# Variants of a minibinder against an ABM domain-containing protein

The target was an ABM domain-containing protein.

Target sequence: MSEIINLQATFIPNEGESFRVKLALDIAIEQVVEEAGCIQYEITEESNDKIVLTEQWASKEDLDAHSKGIAVQDLNESLSALLAEPVKLERS

Starting binder sequence: SEEVRRRERAIEEFLEIARDDGALRASLEAGAAVWRKSKRGEPLSRAEKRTLFDLLARIHKFILKLEGATDEEFRVIMIVVQAAREALHAAKRQ

In silico complex, binder last:
């Protein structure tokens, strides 16, 4: 059995940009949940200052494929000017 | 209902935002029809679910290229995205 991977991604929007970050994430979620090995990919905390996305992947291979996928590429491009700091990834 | 009217108005407004993008406009019209079917409680076919996925993908590409849009225009797009997501989520319970 492959080891399940648990992640949290924390997004800190620029002032006034949280709405646009939310929109990009909402669309990406519908694409990513269809990817192989995606067990969880959802916003679990949302405020004007911070959005937390919780992820669970069936294997490291599935996560690696996701990280190179078109949904993530489009998401990262959408976010490139909207965040006050780099996305914080925390594995648990 | 008030929520249905809000979503219908947002669809109409998004069609105007996308007035120069014929492929997106066609996808919005097709997606709206599928969303209305979902609001009537009818099950969605695989093709109809695909229509909603295709619409979301087109919206994503559109917002990547969108320049100078107001916060109100983004709010309109958000409402339409949420309507499509609700229809997909309802369809997954079928």

All structures and outcomes described here were predicted by computation, and none was measured.

## Round 1: H60Q

Predicted affinity went up with H60Q, which replaced the starting design as the reference, the best design so far. In binder helix 3, His60 lay against target Ile27 and Asp74 and hydrogen-bonded to target Ser78. Gln60 kept the packing without that hydrogen bond, so the contacts did not explain the gain. A flexible, neutral amide may have fitted this partly polar site more easily than a rigid ring.

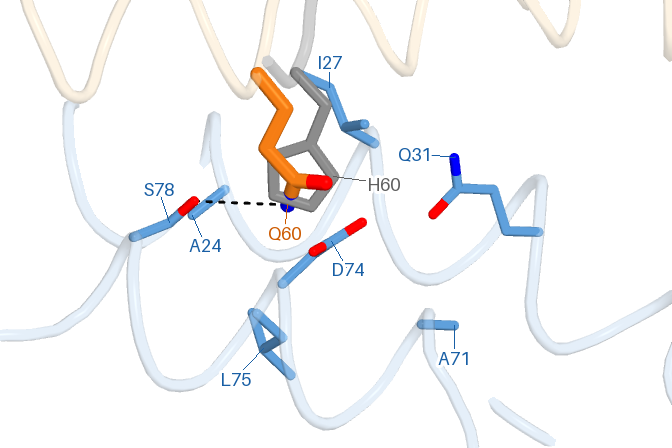
H60Q near target Ile27, Asp74 and Ser78, with the old side chain in gray, the new one in orange and target residues in blue. Only one of the repeated predictions is pictured each time, with dashes for its possible hydrogen bonds; some don't hold up in repeat predictions, and the text doesn't count them.

## Round 2: R85F

Binding was modelled for R85F, which hurt it severely. Arg85, in binder helix 4, formed salt bridges with target Asp26 and Glu30, despite the like charge of target Lys22 nearby. Phe85 touched both acids and target Leu23 but could not pair with a charge. The pose shifted, rearranging the contacts of binder Phe53, Leu56 and Gln60. The salt bridges had probably helped hold the binder in place, and Arg85 was kept.

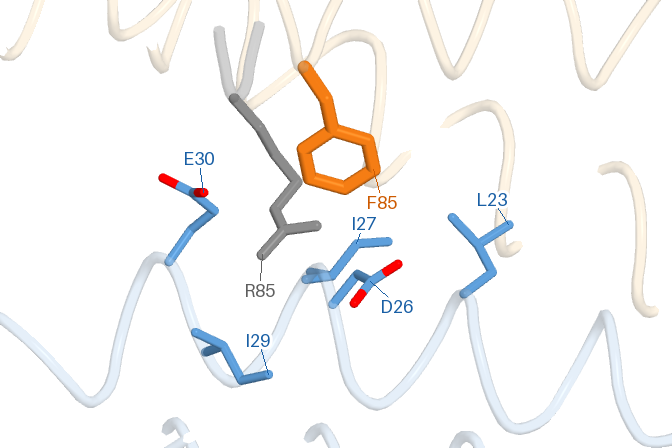
R85F with target Leu23, Asp26 and Glu30.

## Round 3: F74W

The binder with F74W was expected to bind more avidly than the reference, and the change was carried forward. In the reference, Phe74 of binder helix 4 rested against target Phe19 and Arg20. Trp74 retained both partners and also reached target Leu23. The larger indole ring probably covered more of the nonpolar patch formed by the target's phenyl ring, leucine and arginine stem.

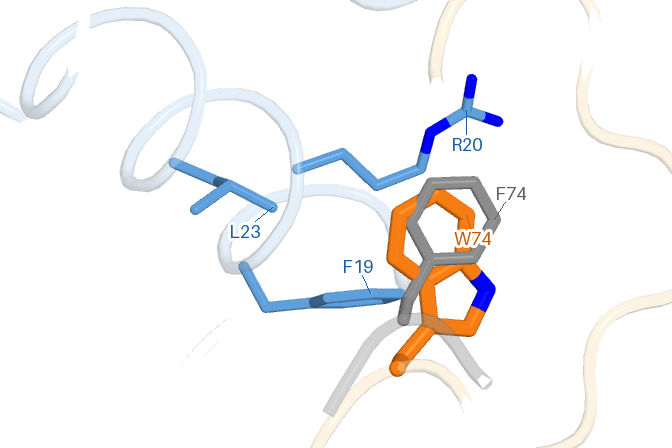
F74W beside target Phe19, Arg20 and Leu23.

## Round 4: F53Y

F53Y was judged neutral for predicted binding and was not adopted. Phe53, in binder helix 3, lay against target Glu30 and Glu34. Tyr53 preserved those contacts and added a hydrogen bond to target Glu34. That bond may have done little more than replace the ones that the hydroxyl and carboxylate would otherwise make with water.

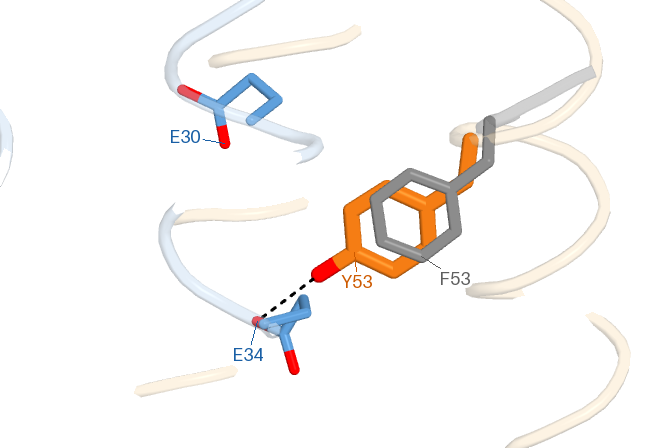
F53Y with target Glu30 and Glu34.

## Round 5: L64A

Relative to the reference, L64A was predicted to favor complex formation strongly, and this variant became the new reference. Leu64 and Ala64, in binder helix 3, both contacted target Glu77 and Ser78, so the differences lay elsewhere. Binder Phe53 gained a backbone hydrogen bond with target Gln31 and lost contact with target Glu30. Binder Ile59 now met target Ile27, and binder Gln60 met target Ala24. Removing bulk at this position plausibly let the rest of the helix settle more snugly against the target.

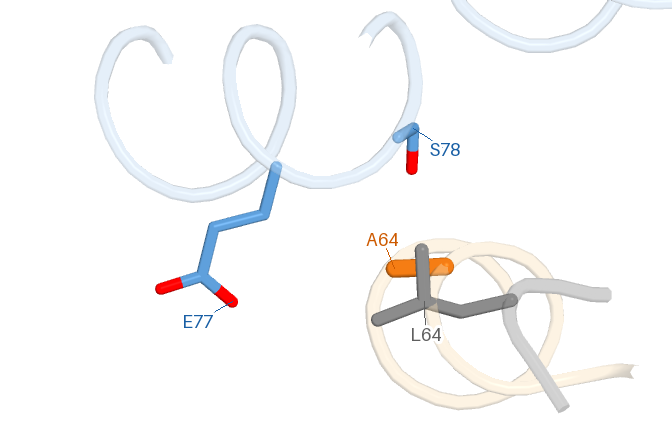
L64A opposite target Glu77 and Ser78.

## Round 6: L88I

With L88I swapped in, the binder was predicted to bind much like the reference, which stayed in place. Leu88, in binder helix 4, only grazed target Glu30, and Ile88 did the same. Moving the branch point of a nonpolar side chain apparently mattered little at the edge of the interface.

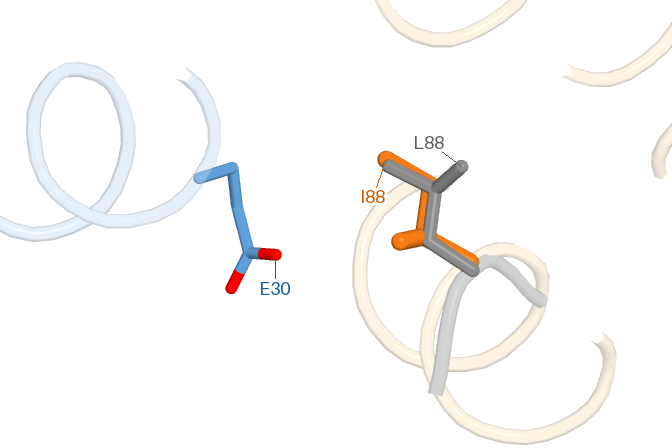
L88I near target Glu30.

## Round 7: I63K

Predicted affinity went sharply down with I63K, and the change was discarded. Ile63, in binder helix 3, made a hydrophobic contact with target Leu23. The lysine variant could not be placed reliably on the target, so its contacts could not be interpreted. One likely cause was the cost of drawing a charged amine out of water and onto a nonpolar surface.

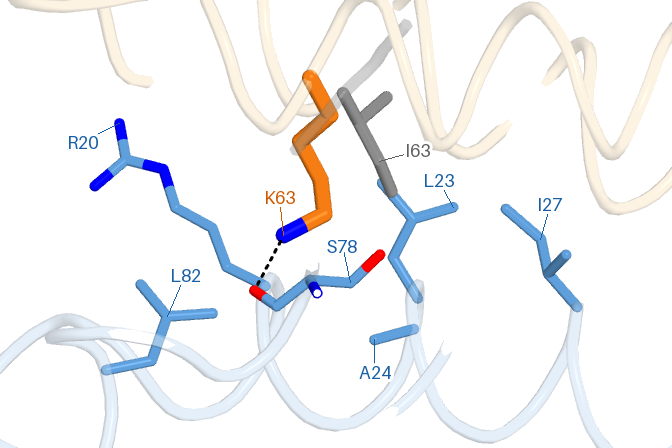
I63K with target Arg20, Leu23, Ala24 and Ile27.

## Round 8: A64N

Binding was computed for A64N, which weakened it, so the binder kept Ala64. Asn64 maintained the helix 3 contacts with target Glu77 and Ser78 and added a hydrogen bond to the latter. However, binder Ile59 lost contact with target Ile27, and a backbone hydrogen bond between binder Gln60 and target Ser78 disappeared. Since alanine had outperformed both leucine and asparagine, small size seemed to matter more here than a local hydrogen bond.

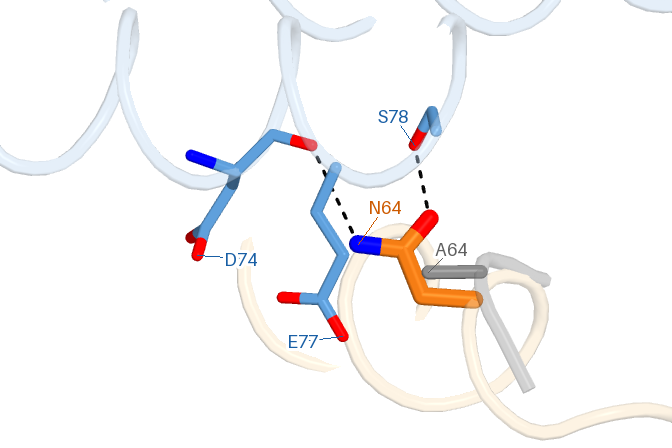
A64N beside target Asp74, Glu77 and Ser78.

## Round 9: K61G

The binder with K61G was expected to bind less avidly than the reference and was set aside. Lys61, in binder helix 3, lay against target Asp74 and formed a salt bridge with it, whereas Gly61 made no lasting contact with the target. Loss of the charge pair was the simplest explanation, although glycine may also have made the helix less stable.

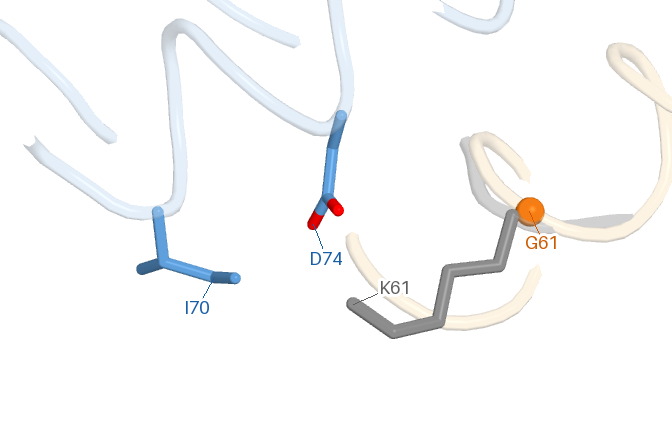
K61G with target Ile70 and Asp74.

## Round 10: L56F

L56F counted as neutral for predicted binding, leaving the reference as it was. Leu56, in binder helix 3, touched target Ile27 and Glu30. Phe56 kept only the glutamate contact, while nearby binder Phe53 gained packing against target Gln31. The loss and the gain may have roughly offset each other.

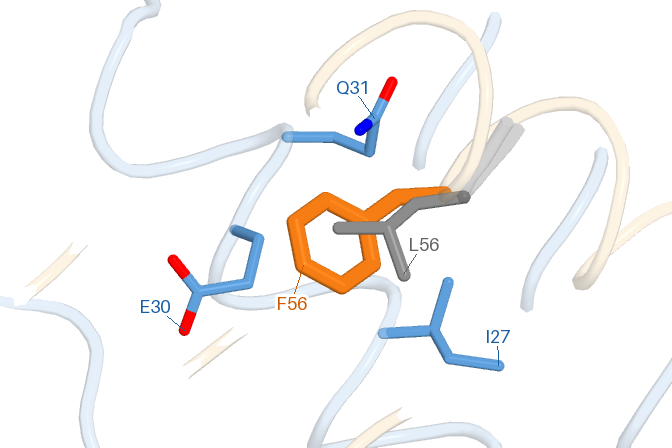
L56F near target Ile27, Glu30 and Gln31.

## Round 11: V81F

Relative to the reference, V81F was predicted to disfavor complex formation strongly, and it was dropped. Val81, in binder helix 4, nestled against target Leu23 and Ile27 in the hydrophobic middle of the interface. No dependable arrangement of the complex emerged with Phe81. Because both side chains are nonpolar, size and shape were the likely problem, with too little room for a phenyl ring between the helices.

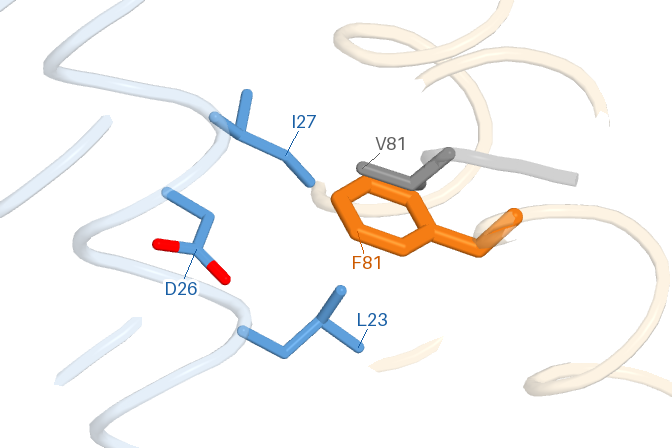
V81F with target Leu23, Asp26 and Ile27.

## Round 12: W74M

Swapping in W74M gave a much weaker predicted binder, so the tryptophan stayed. Binder Trp74 spanned target Phe19, Arg20 and Leu23, while Met74 reached only the first two. Phenylalanine had missed the same leucine in round 3. A slender, flexible methionine probably could not replace the broad, flat face of the indole, despite being hydrophobic.

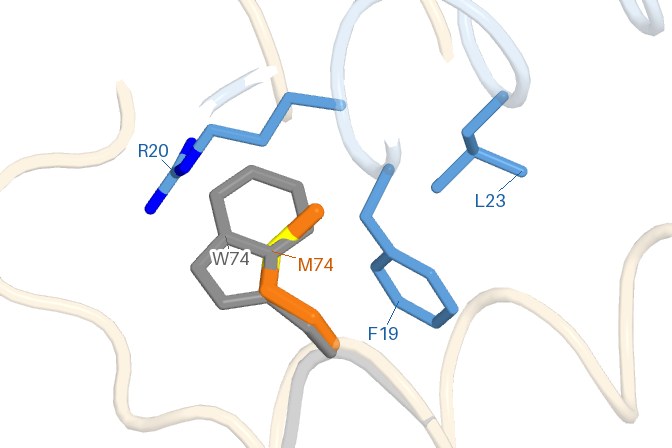
W74M beside target Phe19, Arg20 and Leu23.

## Round 13: W74E

Computed affinity went steeply down with W74E, which was also rejected. Of the target residues touched by binder Trp74, Glu74 kept only Phe19, and it formed no salt bridge with target Arg20. Binder Ile77 picked up a contact with target Leu23. In binder helix 3, however, Phe53 lost its backbone hydrogen bond with target Gln31, and Gln60 lost its packing against target Ala24 and a hydrogen bond to target Ser78. A carboxylate appeared poorly suited to this largely nonpolar patch, even beside an arginine.

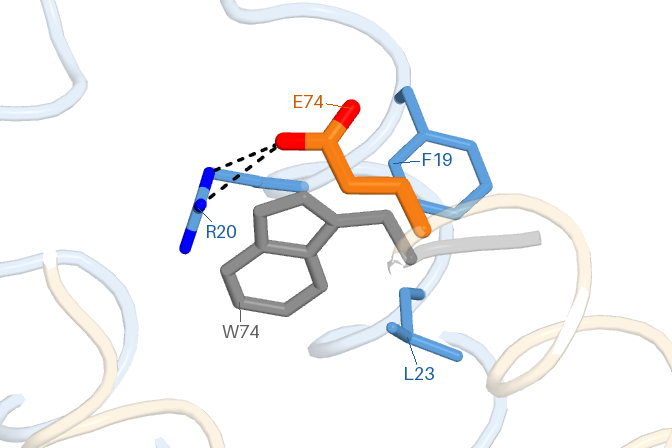
W74E with target Phe19, Arg20 and Leu23.

## Round 14: L66F

Binding was modelled for L66F, which neither helped nor hurt it, and the reference stood. Leu66 sat in a binder loop and just brushed target Arg20, while Phe66 had no persistent target contact. With so little interaction to lose, this position probably contributed little in either form.

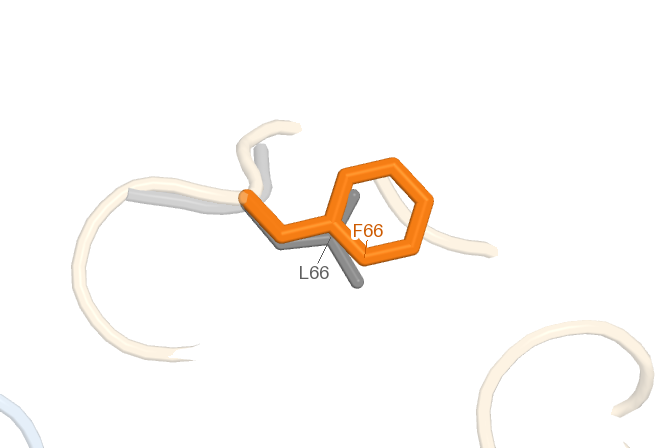
L66F, with no target residue close enough to be drawn.

## Round 15: I63L

The binder with I63L was expected to bind about as avidly as the reference and did not replace it. Like Ile63, binder Leu63 rested against target Leu23. Elsewhere, binder Gln60 gained a contact with target Leu75 and binder Asp71 formed a salt bridge with target Arg20, without evident benefit. Taken with I63K, this suggested that nonpolar character mattered more at this position than the exact branching.

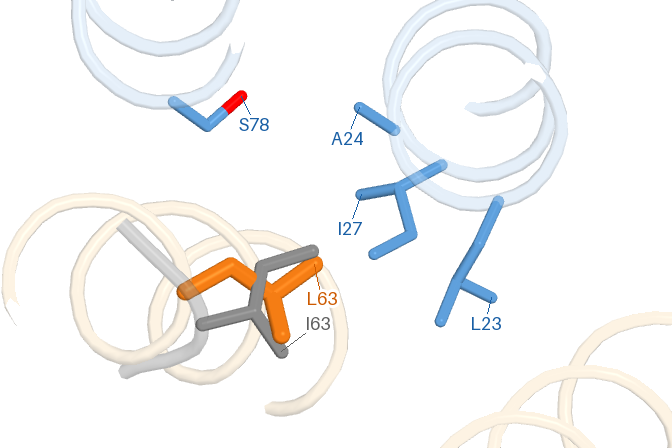
I63L near target Leu23, Ala24 and Ile27.

## Round 16: H89R

H89R was rated neutral for predicted binding and was not carried forward. His89, in binder helix 4, touched target Glu30 and hydrogen-bonded to it, and Arg89 replaced these interactions with a salt bridge. Either polar partner seemed adequate, perhaps because binder Arg85 already supplied a positive charge to the same glutamate.

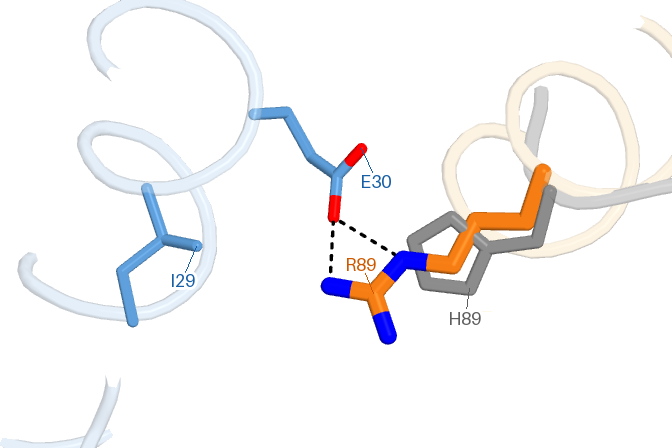
H89R with target Ile29 and Glu30.

## Round 17: R85Y

Compared with the reference, R85Y greatly disfavored complex formation in the predictions, and the arginine was again retained. Binder Arg85 had formed salt bridges with target Asp26 and Glu30. In a different pose, Tyr85 lay against target Leu23 and Asp26 and hydrogen-bonded to the aspartate. As both aromatic replacements had fared badly, this acidic site appeared to need a positive charge, for which a hydroxyl was no substitute.

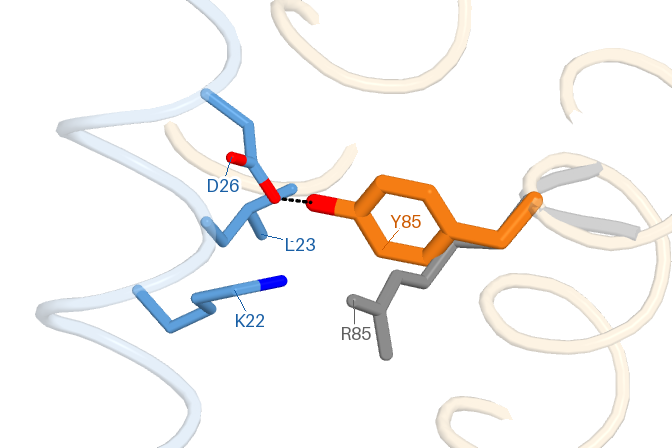
R85Y with target Lys22, Leu23 and Asp26, the old binder laid onto the new pose.

## Round 18: Q82N

With Q82N swapped in, modelled binding ended up about the same as for the reference, which was kept. Gln82, in binder helix 4, made only glancing contact with target Asp26, and the shorter Asn82 had no consistent target partner. The original contact was probably too marginal for its loss to matter.

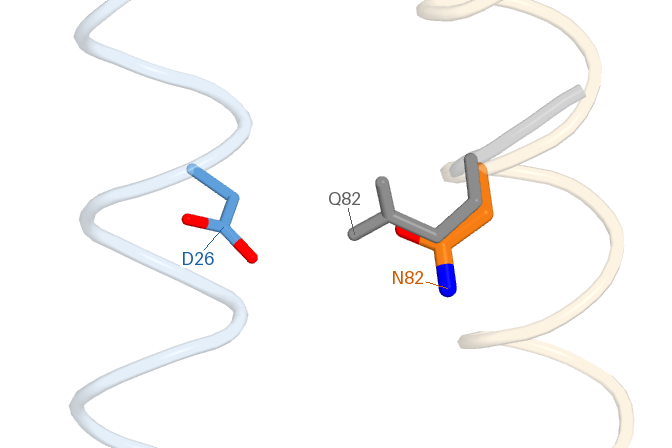
Q82N near target Asp26.

## Round 19: I59V

Predicted affinity stayed essentially flat with I59V, and the change was not adopted. Ile59 and Val59, in binder helix 3, both leaned against target Ile27. Valine is one carbon smaller but similarly branched and nonpolar, which apparently sufficed for this contact.

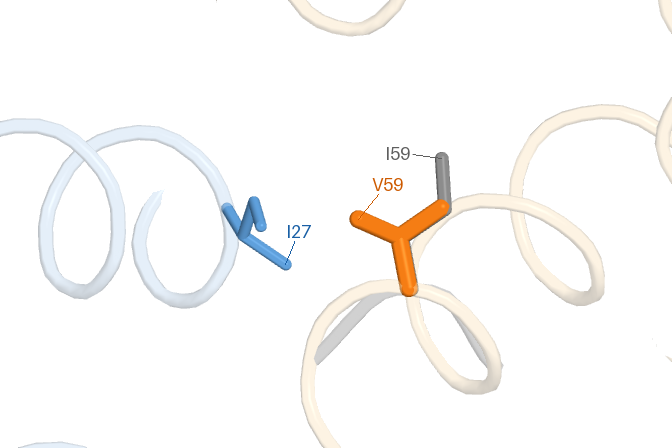
I59V beside target Ile27.

## Final design: H60Q, L64A and F74W

The best design overall was the reference established in round 5, carrying H60Q, L64A and F74W. It was predicted to bind far better than the starting design, and its interface was modelled with confidence.

Final binder sequence: SEEVRRRERAIEEFLEIARDDGALRASLEAGAAVWRKSKRGEPLSRAEKRTLFDLLARIQKFIAKLEGATDEEWRVIMIVVQAAREALHAAKRQ

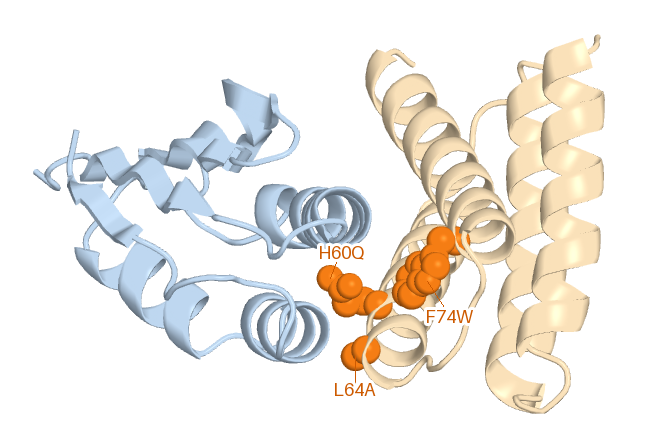
The whole final complex, with the target in pale blue, the binder in pale orange and the side chains changed by H60Q, L64A and F74W as orange spheres.

## What the predictions favored for this target

The predictions favored a binder whose helices 3 and 4 covered the hydrophobic strip of target Phe19, Leu23 and Ile27. At binder position 74, the large aromatic tryptophan did best, with binder Met78 sharing the patch. Aliphatic side chains at binder positions 56, 59, 63 and 81 covered the rest. The binder tolerated Phe56, Val59 or Leu63, whereas a charge at 63, a bulky ring at 81, and methionine or glutamate at 74 were strongly disfavored.

Around this strip, the target's acidic residues were matched by basic or hydrogen-bonding partners. Binder Arg85 paired with target Asp26 and Glu30, and binder Lys61 with target Asp74; every replacement tried at these positions weakened predicted binding. Histidine and arginine served equally at binder position 89. Binder Lys92 paired with target Glu34 but was never varied.

Near target Glu77 and Ser78, the predictions favored a small alanine at binder position 64 over leucine or asparagine. They also favored glutamine over histidine at binder position 60, where it hydrogen-bonded to target Ser78 and the backbone of target Ala24 in the final complex. Changes at the peripheral binder positions 66, 82 and 88 made little difference, and an added hydrogen bond or salt bridge did not guarantee a gain. The main things to avoid appeared to be crowding the interface, placing charge on the hydrophobic strip and removing the positive charges that faced the target's acids.